# Nanobody substitutions against a PhoU domain-containing protein

## Sequences and site

Target, a PhoU domain-containing protein from a Candidatus Lokiarchaeota archaeon: MGLKVYPFEIFDDIKADLKKINNLCLEAVENLVEMINLMETDFDTAYKKSFHIETLKRSARDAKFKVLGLVYQKPEEKSLRVYLTSKICIKMFDMIVRSEEISDFLRSLIVKYPSK

Starting nanobody (VHH): EVQLVESGGGLVQAGGSLRLSCAASGFTVSSNYMYWYRQAPGKEREWVAAIDSDGYTSYADSVKGRFTISRDNSKNTVYLQMNSLKPEDTAVYYCNVFRDPGSPSADAYWGQGTQVTVSS

Predicted starting complex, target first:
């Protein structure tokens, strides 16, 4: 948490929600890596990981809507600060979406090619 | 040209219900993130509810469980169903779209607002 972004600062009222999205993004990627490793040894646990990643995406989507809602109501709507905050938020959420898409693909492989 | 027109506001007793409408033109509501905001007298504007292109909905904590955002794509209209209304819900309610979020050319578009007054 000691990150300080200069020359612009993250809006005080949305810092916690951006941190939440960042943490959900990290957890989604970590769970995806675990799912990939489990594809060789434990299809059941890998399958369950895919639903957890889906849950992480839903939580991140709620936080994203809150961040964007707060950013868009700022009086300086067309500022660099508003643009960068919204861009960071959207890009972090996109990483979770990509992770969930990959996990979806892996889940379909589990169903199609059951381990023997 | 983008236009948003809110309607359905009025005076209602605490515990009552109202349904707000936001008729949109100049863009497709189902391809955008749509928001409801409100602004009480002397307060800053605050977001209330949102719906995305997939139909996923999100709510501010103060209205969760009481308000429902929805849309009718055939009428290009977004709705806010407000139940169990409280005096603190008294505000002007605004519909909003923010086009091309995360782009340098992104623009916010607001309706004129509709007054909701909840009496005790």
């Amino acid at each position: 948490m000691g990150l300080k972004v200069y020359p612009f600062e993250i809006f005080d009222d949305i810092k916690a929600d951006l941190k939440k999205i960042n943490n959900l993004c990290l957890e989604a990627v970590e769970n995806l890596v675990e799912m990939i490793n489990l594809m060789e040894t434990d299809f059941d646990t890998a399958y369950k990981k895919s639903f957890h990643i889906e849950t992480l995406k839903r939580s991140a989507r709620d936080a994203k809507f809150k961040v964007l809602g707060l950013v868009y109501q700022k009086p300086e709507e067309k500022s660099l600060r508003v643009y960068l905050t919204s861009k960071i938020c959207i890009k972090m959420f996109d990483m979770i979406v990509r992770s969930e898409e990959i996990s979806d693909f892996l889940r379909s492989l589990i169903v199609k090619y059951p381990s023997k | 040209e983008v236009q948003l027109v809110e309607s359905g506001g009025g005076l209602v007793q605490a515990g009552g219900s109202l349904r707000l409408s936001c008729a949109a033109s100049g863009f497709t509501v189902s391809s955008n993130y749509m928001y409801w905001y409100r602004q009480a007298p002397g307060k800053e504007r605050e977001w209330v509810a949102a719906i995305d292109s997939d139909g996923y909905t999100s709510y501010a904590d103060s209205v969760k469980g009481r308000f429902t955002i929805s849309r009718d794509n055939s009428k290009n209209t977004v709705y806010l169903q407000m139940n169990s209304l409280k005096p603190e819900d008294t505000a002007v309610y605004y519909c909003n779209v923010f086009r091309d979020p995360g782009s340098p050319s992104a623009d916010a578009y607001w309706g004129q607002g509709t007054q909701v007054t909840v009496s005790s």

The site was a helical surface including target Arg61, Asp62, Phe65, Leu68, Gly69, Tyr72 and Gln73, approached by all three CDRs and part of the framework. Residues are numbered sequentially along each chain, not by an antibody scheme. All structures and binding effects were computed and would need confirming by experiment. Each trial made one nanobody substitution in the template, meaning the best design up to that point.

## The CDR2 edge and the CDR3 loop

Given p.Ser58Lys, the variant was expected to fall far short of the template in binding. In CDR2, Ser58 had hydrogen-bonded to target Asp62 and rested against Phe65. Lysine might have paired with the aspartate, but no reliable binding pose emerged, suggesting that its long side chain did not fit.

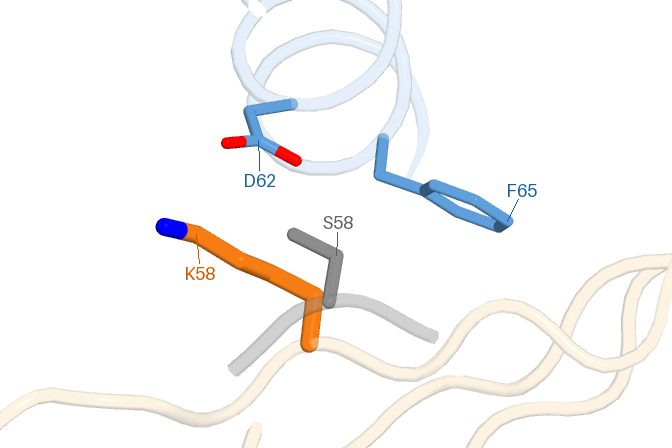
The p.Ser58Lys substitution beside target Asp62 and Phe65, with the old side chain gray, the new one orange and target residues blue. Here and below, any dashes link polar atoms that lie close in one sampled model; the description keeps to bonds found in a majority of the models.

Predicted binding by the p.Phe98Ile variant surpassed that of the template. Phe98, in CDR3, had packed against target Tyr72, whereas isoleucine reached both Tyr72 and Leu68. Nanobody Pro101, Gly102 and Ala106 also gained contacts with Tyr72, so the smaller, branched side chain may have let the loop settle around that ring. This variant became the template.

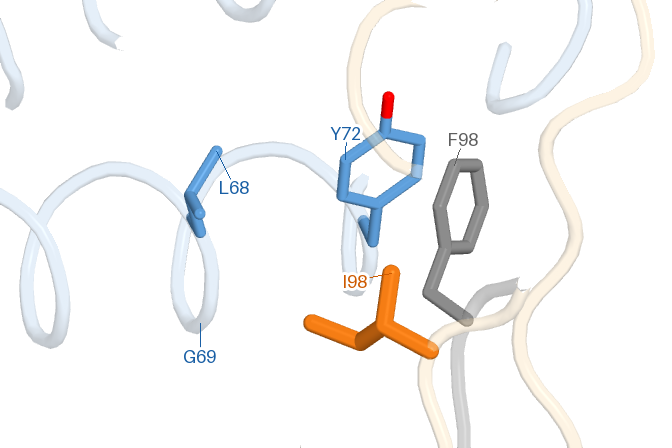
The p.Phe98Ile substitution with target Leu68, Gly69 and Tyr72.

For p.Asp107Glu, the prediction was that binding held steady. Both acids formed a salt bridge from CDR3 to target Lys78. The longer glutamate also lay against the lysine, with no evident benefit, and Asp107 was retained.

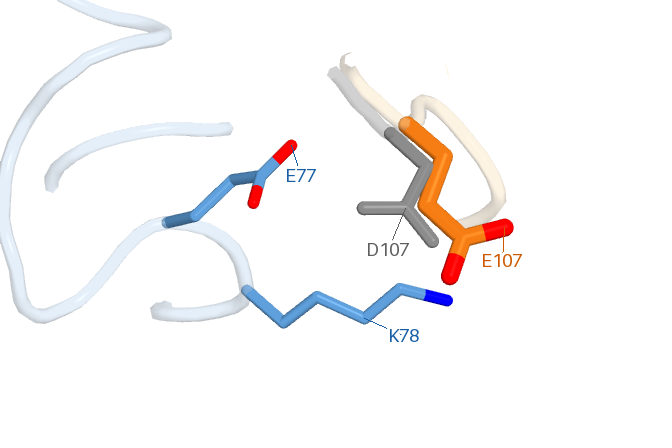
The p.Asp107Glu substitution near target Glu77 and Lys78.

## Around target Phe65

With p.Asp52Trp, the nanobody was expected to bind less well than the template. Asp52 in CDR2 had touched target Phe65, and tryptophan extended the contact to Arg61, Lys64 and Phe93. However, nanobody Tyr35 lost its hydrogen bond to the target Gly69 backbone. The bulky ring may have gained local packing at the expense of the overall fit.

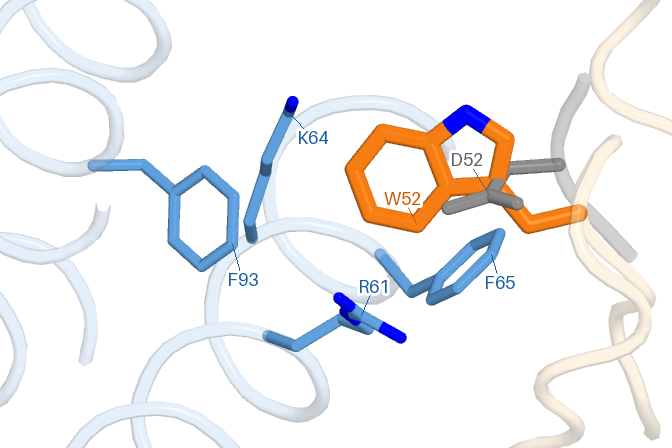
The p.Asp52Trp substitution among target Arg61, Lys64, Phe65 and Phe93.

Modelled binding by the p.Tyr33Arg variant trailed that of the template. Tyr33 in CDR1 had hydrogen-bonded to target Lys64 and packed against Lys64, Phe65 and Leu68. Arginine kept only the Phe65 contact, and nanobody Pro101 came away from target Tyr72 and Ile90. A flexible, positively charged side chain was probably a poor match for a largely hydrophobic patch bordered by lysine.

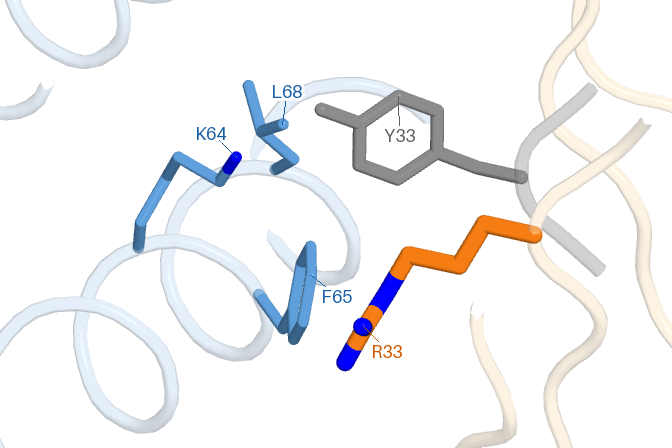
The p.Tyr33Arg substitution facing target Lys64, Phe65 and Leu68.

The calculation for p.Tyr33Phe left binding about level. Phenylalanine preserved the packing against target Lys64, Phe65 and Leu68 while giving up the hydrogen bond. This implied that the ring mattered more than its hydroxyl. The template kept tyrosine.

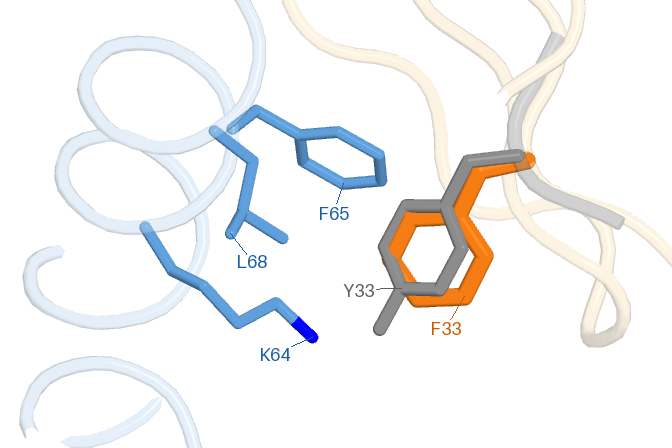
The p.Tyr33Phe substitution facing target Lys64, Phe65 and Leu68.

Given p.Ser58Asp, binding was expected to fall short of the template's. Aspartate still touched target Phe65, but the serine's hydrogen bond to Asp62 gave way to a close approach of like charges. The bond from nanobody Tyr35 to target Gly69 was also lost. Repulsion and added bulk could both have contributed.

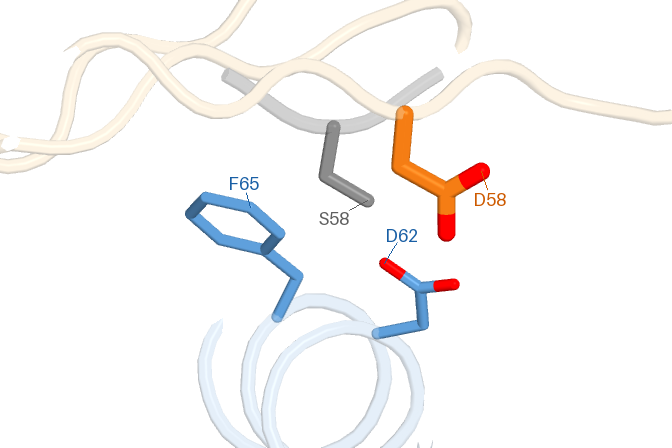
The p.Ser58Asp substitution beside target Asp62 and Phe65.

## The CDR3 tip and the Asp62 contact

Computed binding by the p.Gly102Ser variant resembled that of the template. The Gly102 backbone had hydrogen-bonded to target Tyr72, Ser86 and Lys87, whereas serine only grazed Tyr83. Nanobody Tyr56 and Ser58 also lost their bonds to target Asp62, while the Trp47 backbone gained one to Gln73. These contacts did not explain the neutral result, and glycine was retained.

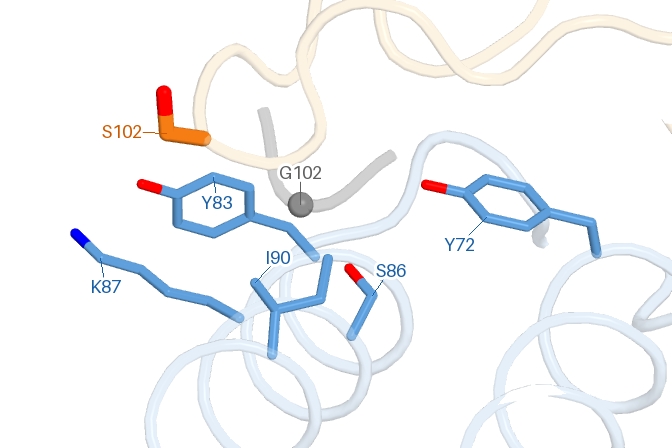
The p.Gly102Ser substitution near target Tyr72, Tyr83, Ser86, Lys87 and Ile90.

For p.Ser58Gly, the prediction was that binding improved. Glycine gave up the hydrogen bond to target Asp62 and made only faint contact with Asp62 and Phe65. In the framework, however, Trp47 now packed against both residues, and Tyr37 gained a hydrogen bond to target Gln73. Removing the side chain apparently let the framework seat more snugly, outweighing the contacts that nanobody Tyr56 lost with Asp62 and Phe65. The substitution joined p.Phe98Ile in the template.

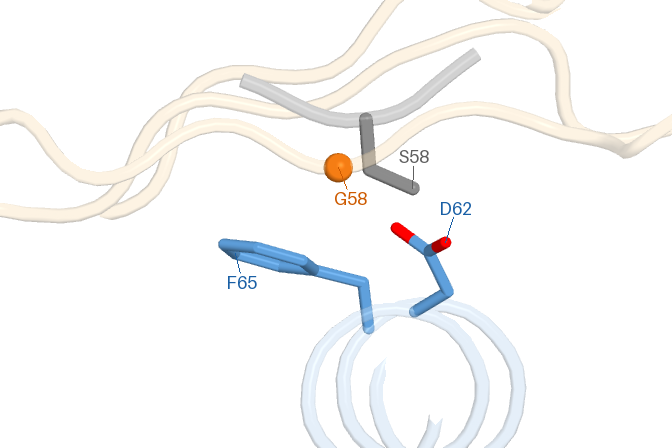
The p.Ser58Gly substitution beside target Asp62 and Phe65.

Carrying p.Pro101Leu, the variant was expected to equal the template in binding. Leucine kept this CDR3 position's contact with target Tyr72 and added Leu68, but nanobody Ile98 lost Leu68 and Gly102 lost its backbone bond to target Lys87. Gains and losses seemed to cancel, and proline stayed.

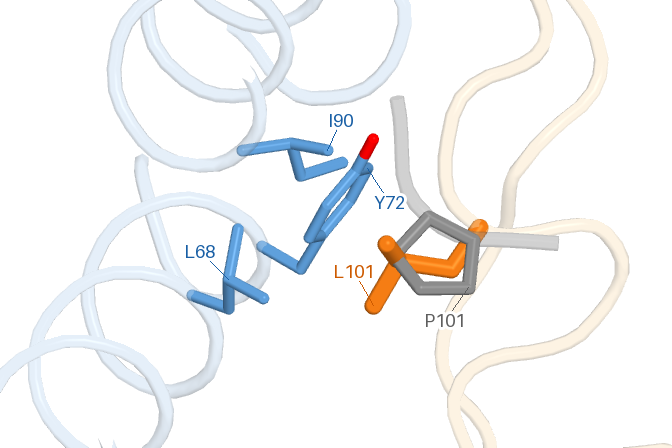
The p.Pro101Leu substitution with target Leu68, Tyr72 and Ile90.

## CDR2 opposite target Arg61, Asp62 and Phe65

Predicted binding by the p.Tyr56Ile variant was similar to the template's. By this stage Tyr56 lay only against target Arg61, and isoleucine did the same. An aromatic ring appeared unnecessary here, although the template was left unchanged.

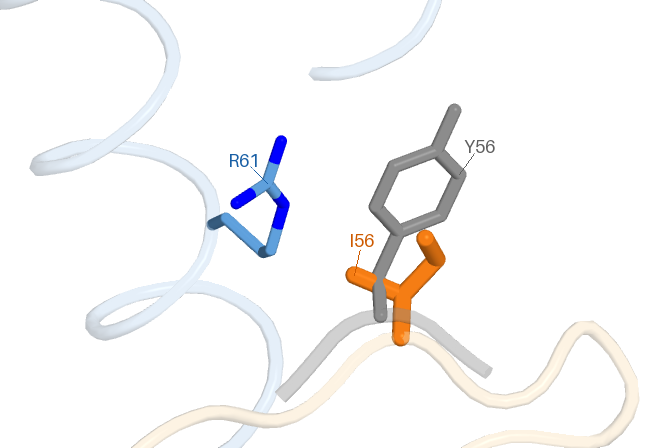
The p.Tyr56Ile substitution next to target Arg61.

The estimate for p.Ala50Ile was that binding stayed much the same. Both alanine and isoleucine packed against target Phe65. Nearby contacts were reshuffled: nanobody Tyr35 traded Phe65 for Leu68, Trp47 traded Asp62 for Gly69, and a hydrogen bond to Gln73 passed from Tyr37 to the Arg45 backbone. The larger hydrophobic group seemed to be accommodated without advantage, and was not adopted.

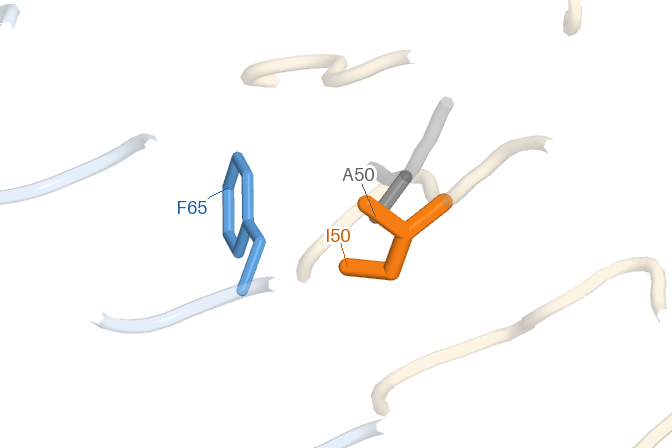
The p.Ala50Ile substitution next to target Phe65.

Given p.Tyr56Ser, the variant was expected to match the template in binding. Even this small polar residue kept the contact with target Arg61, and the backbone of nanobody Ser105 gained a hydrogen bond to target Lys78. Position 56 thus appeared tolerant of both size and polarity. Tyrosine was retained.

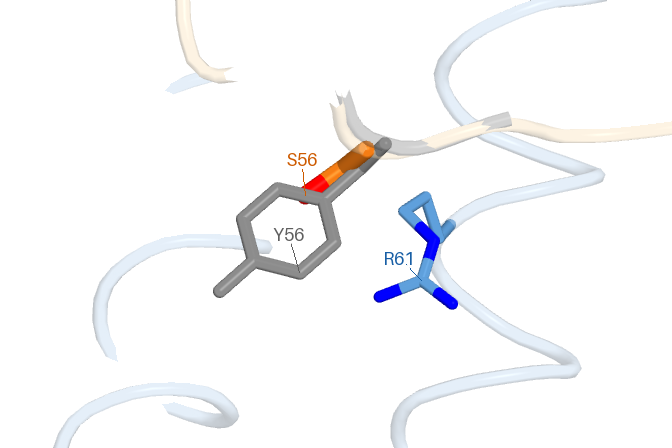
The p.Tyr56Ser substitution next to target Arg61.

Modelled binding by the p.Gly58Gln variant trailed the template's by a wide margin. Glutamine packed against target Asp62 and Phe65, which glycine had scarcely reached, and nanobody Tyr56 regained its contacts with both. Yet Trp47 lost target Asp62, and Tyr35 and Tyr37 lost hydrogen bonds to Gly69 and Gln73, respectively. The side chain probably acted as a wedge between the nanobody and the helix.

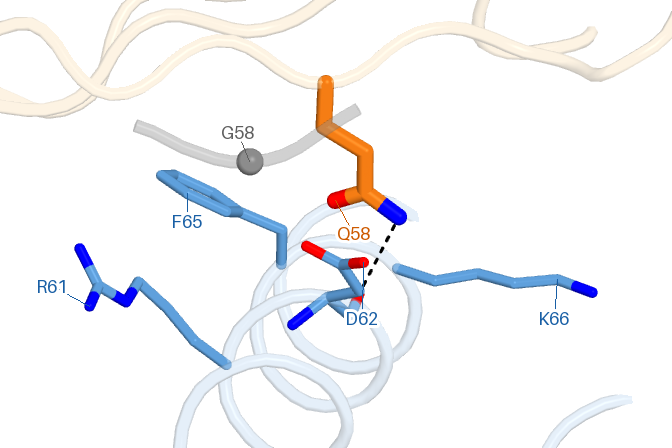
The p.Gly58Gln substitution among target Arg61, Asp62, Phe65 and Lys66.

For p.Gly58Ile, the prediction was that binding deteriorated sharply. Isoleucine likewise pressed on target Asp62 and Phe65, while nanobody Trp47 lost Asp62 and Tyr37 lost both its packing against Gly69 and its bond to Gln73. Because positive, negative, polar and hydrophobic side chains had all fared poorly here, lack of space was the likeliest common cause.

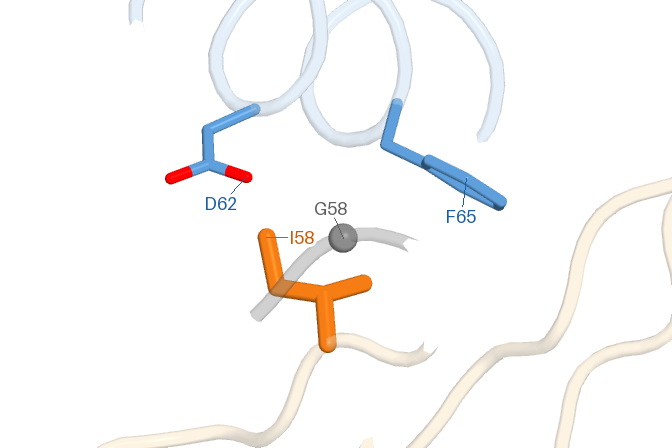
The p.Gly58Ile substitution beside target Asp62 and Phe65.

## CDR1 and CDR3 around target Leu68

With p.Pro101Tyr, the nanobody was expected to fall short of the template in binding. Proline had packed against target Tyr72, which the new ring only brushed. Nanobody Asp107 formed a salt bridge to target Lys78 but also approached the like-charged Glu77. The Ile98 and Gly102 contacts lost with leucine at position 101 were lost again, but tyrosine offered no compensating packing, which may explain the different outcome.

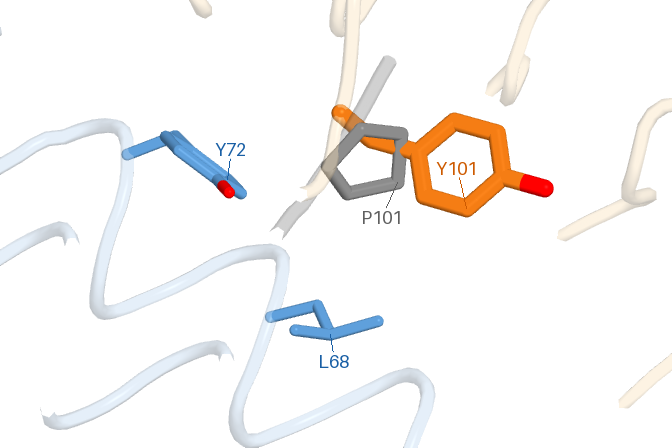
The p.Pro101Tyr substitution near target Leu68 and Tyr72.

Computed binding by the p.Tyr33Gln variant lagged far behind that of the template. Glutamine made only glancing contact with target Lys64 and Phe65, losing the Lys64 hydrogen bond and the Leu68 packing. Nanobody Tyr35 also lost its bonds to the target backbone. Together with the arginine and phenylalanine results, this suggested that an aromatic ring at position 33 steadied CDR1 on the helix.

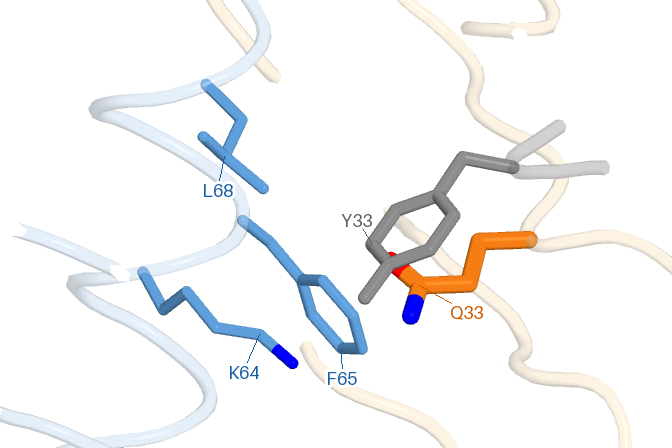
The p.Tyr33Gln substitution facing target Lys64, Phe65 and Leu68.

The calculation for p.Tyr35Val indicated a large loss of binding. Tyr35 in CDR1 had packed against target Phe65 and Gly69 and hydrogen-bonded to the backbone of both. Valine made no consistent target contact, and nanobody Tyr37 lost its bond to Gln73. Glycine leaves a helix backbone exposed, and valine presumably had neither the reach nor the hydroxyl to use that opening.

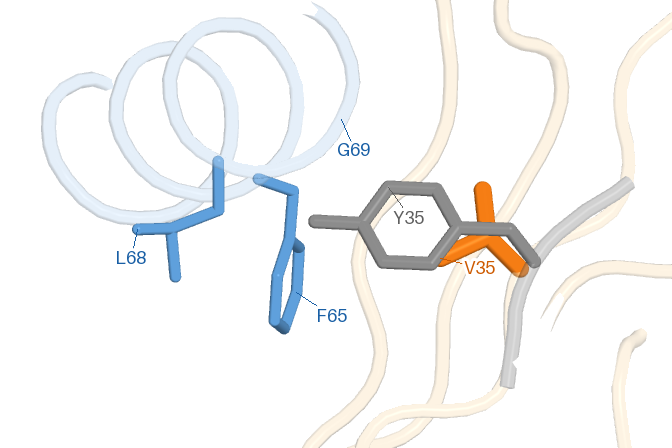
The p.Tyr35Val substitution opposite target Phe65, Leu68 and Gly69.

Given p.Ile98Phe, which restored the original residue, the variant was expected to bind far less well than the template. Phenylalanine kept target Tyr72 but contacted Gly69 in place of Leu68. Nanobody Tyr35, Tyr37 and Trp47 lost their respective interactions with the Gly69 backbone, Gln73 and Asp62, despite a new salt bridge from Asp107 to target Lys78. The larger ring apparently disturbed the seating that Gly58 had allowed.

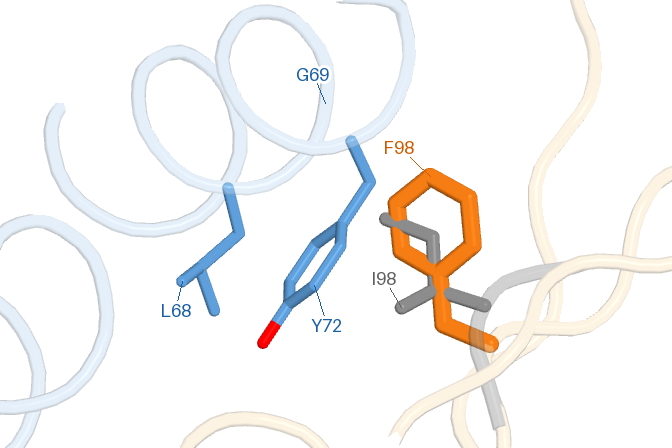
The p.Ile98Phe substitution with target Leu68, Gly69 and Tyr72.

## The interface as a whole

The best design was p.Ser58Gly/p.Phe98Ile. It was predicted to bind far better than the starting nanobody, although its modelled interface was only moderately confident.

Final nanobody: EVQLVESGGGLVQAGGSLRLSCAASGFTVSSNYMYWYRQAPGKEREWVAAIDSDGYTGYADSVKGRFTISRDNSKNTVYLQMNSLKPEDTAVYYCNVIRDPGSPSADAYWGQGTQVTVSS

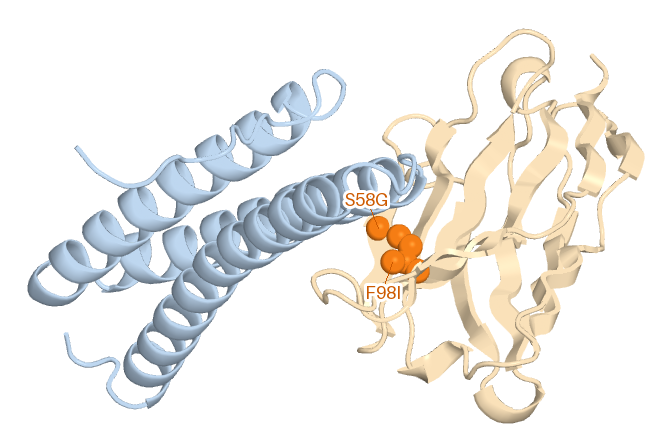
The whole final complex, with the target pale blue, the nanobody pale orange and side chains that differ from the start shown as orange spheres.

The predictions favored a binder that lay close along the target helix from Asp62 to Gln73. On the nanobody, this called for an aromatic ring at position 33 against target Phe65 and Leu68, and tyrosine at 35 to reach the backbone of Phe65 and Gly69. Isoleucine was preferred to phenylalanine at 98, where it bridged target Leu68 and Tyr72, and either proline or leucine at 101 packed against Tyr72. Glycine at 58 appeared to make room for the framework contacts of Tyr37 and Trp47, neither of which was itself varied. Nanobody positions 50, 56, 102 and 107 tolerated the replacements tried, without gain.

The predictions argued against any of the tested side chains at position 58, tryptophan at 52, large aromatic rings at 98 or 101, flexible polar residues at 33, and shortening Tyr35 to valine. Added bulk often made new local contacts while displacing others, and both predicted gains came from making a residue smaller.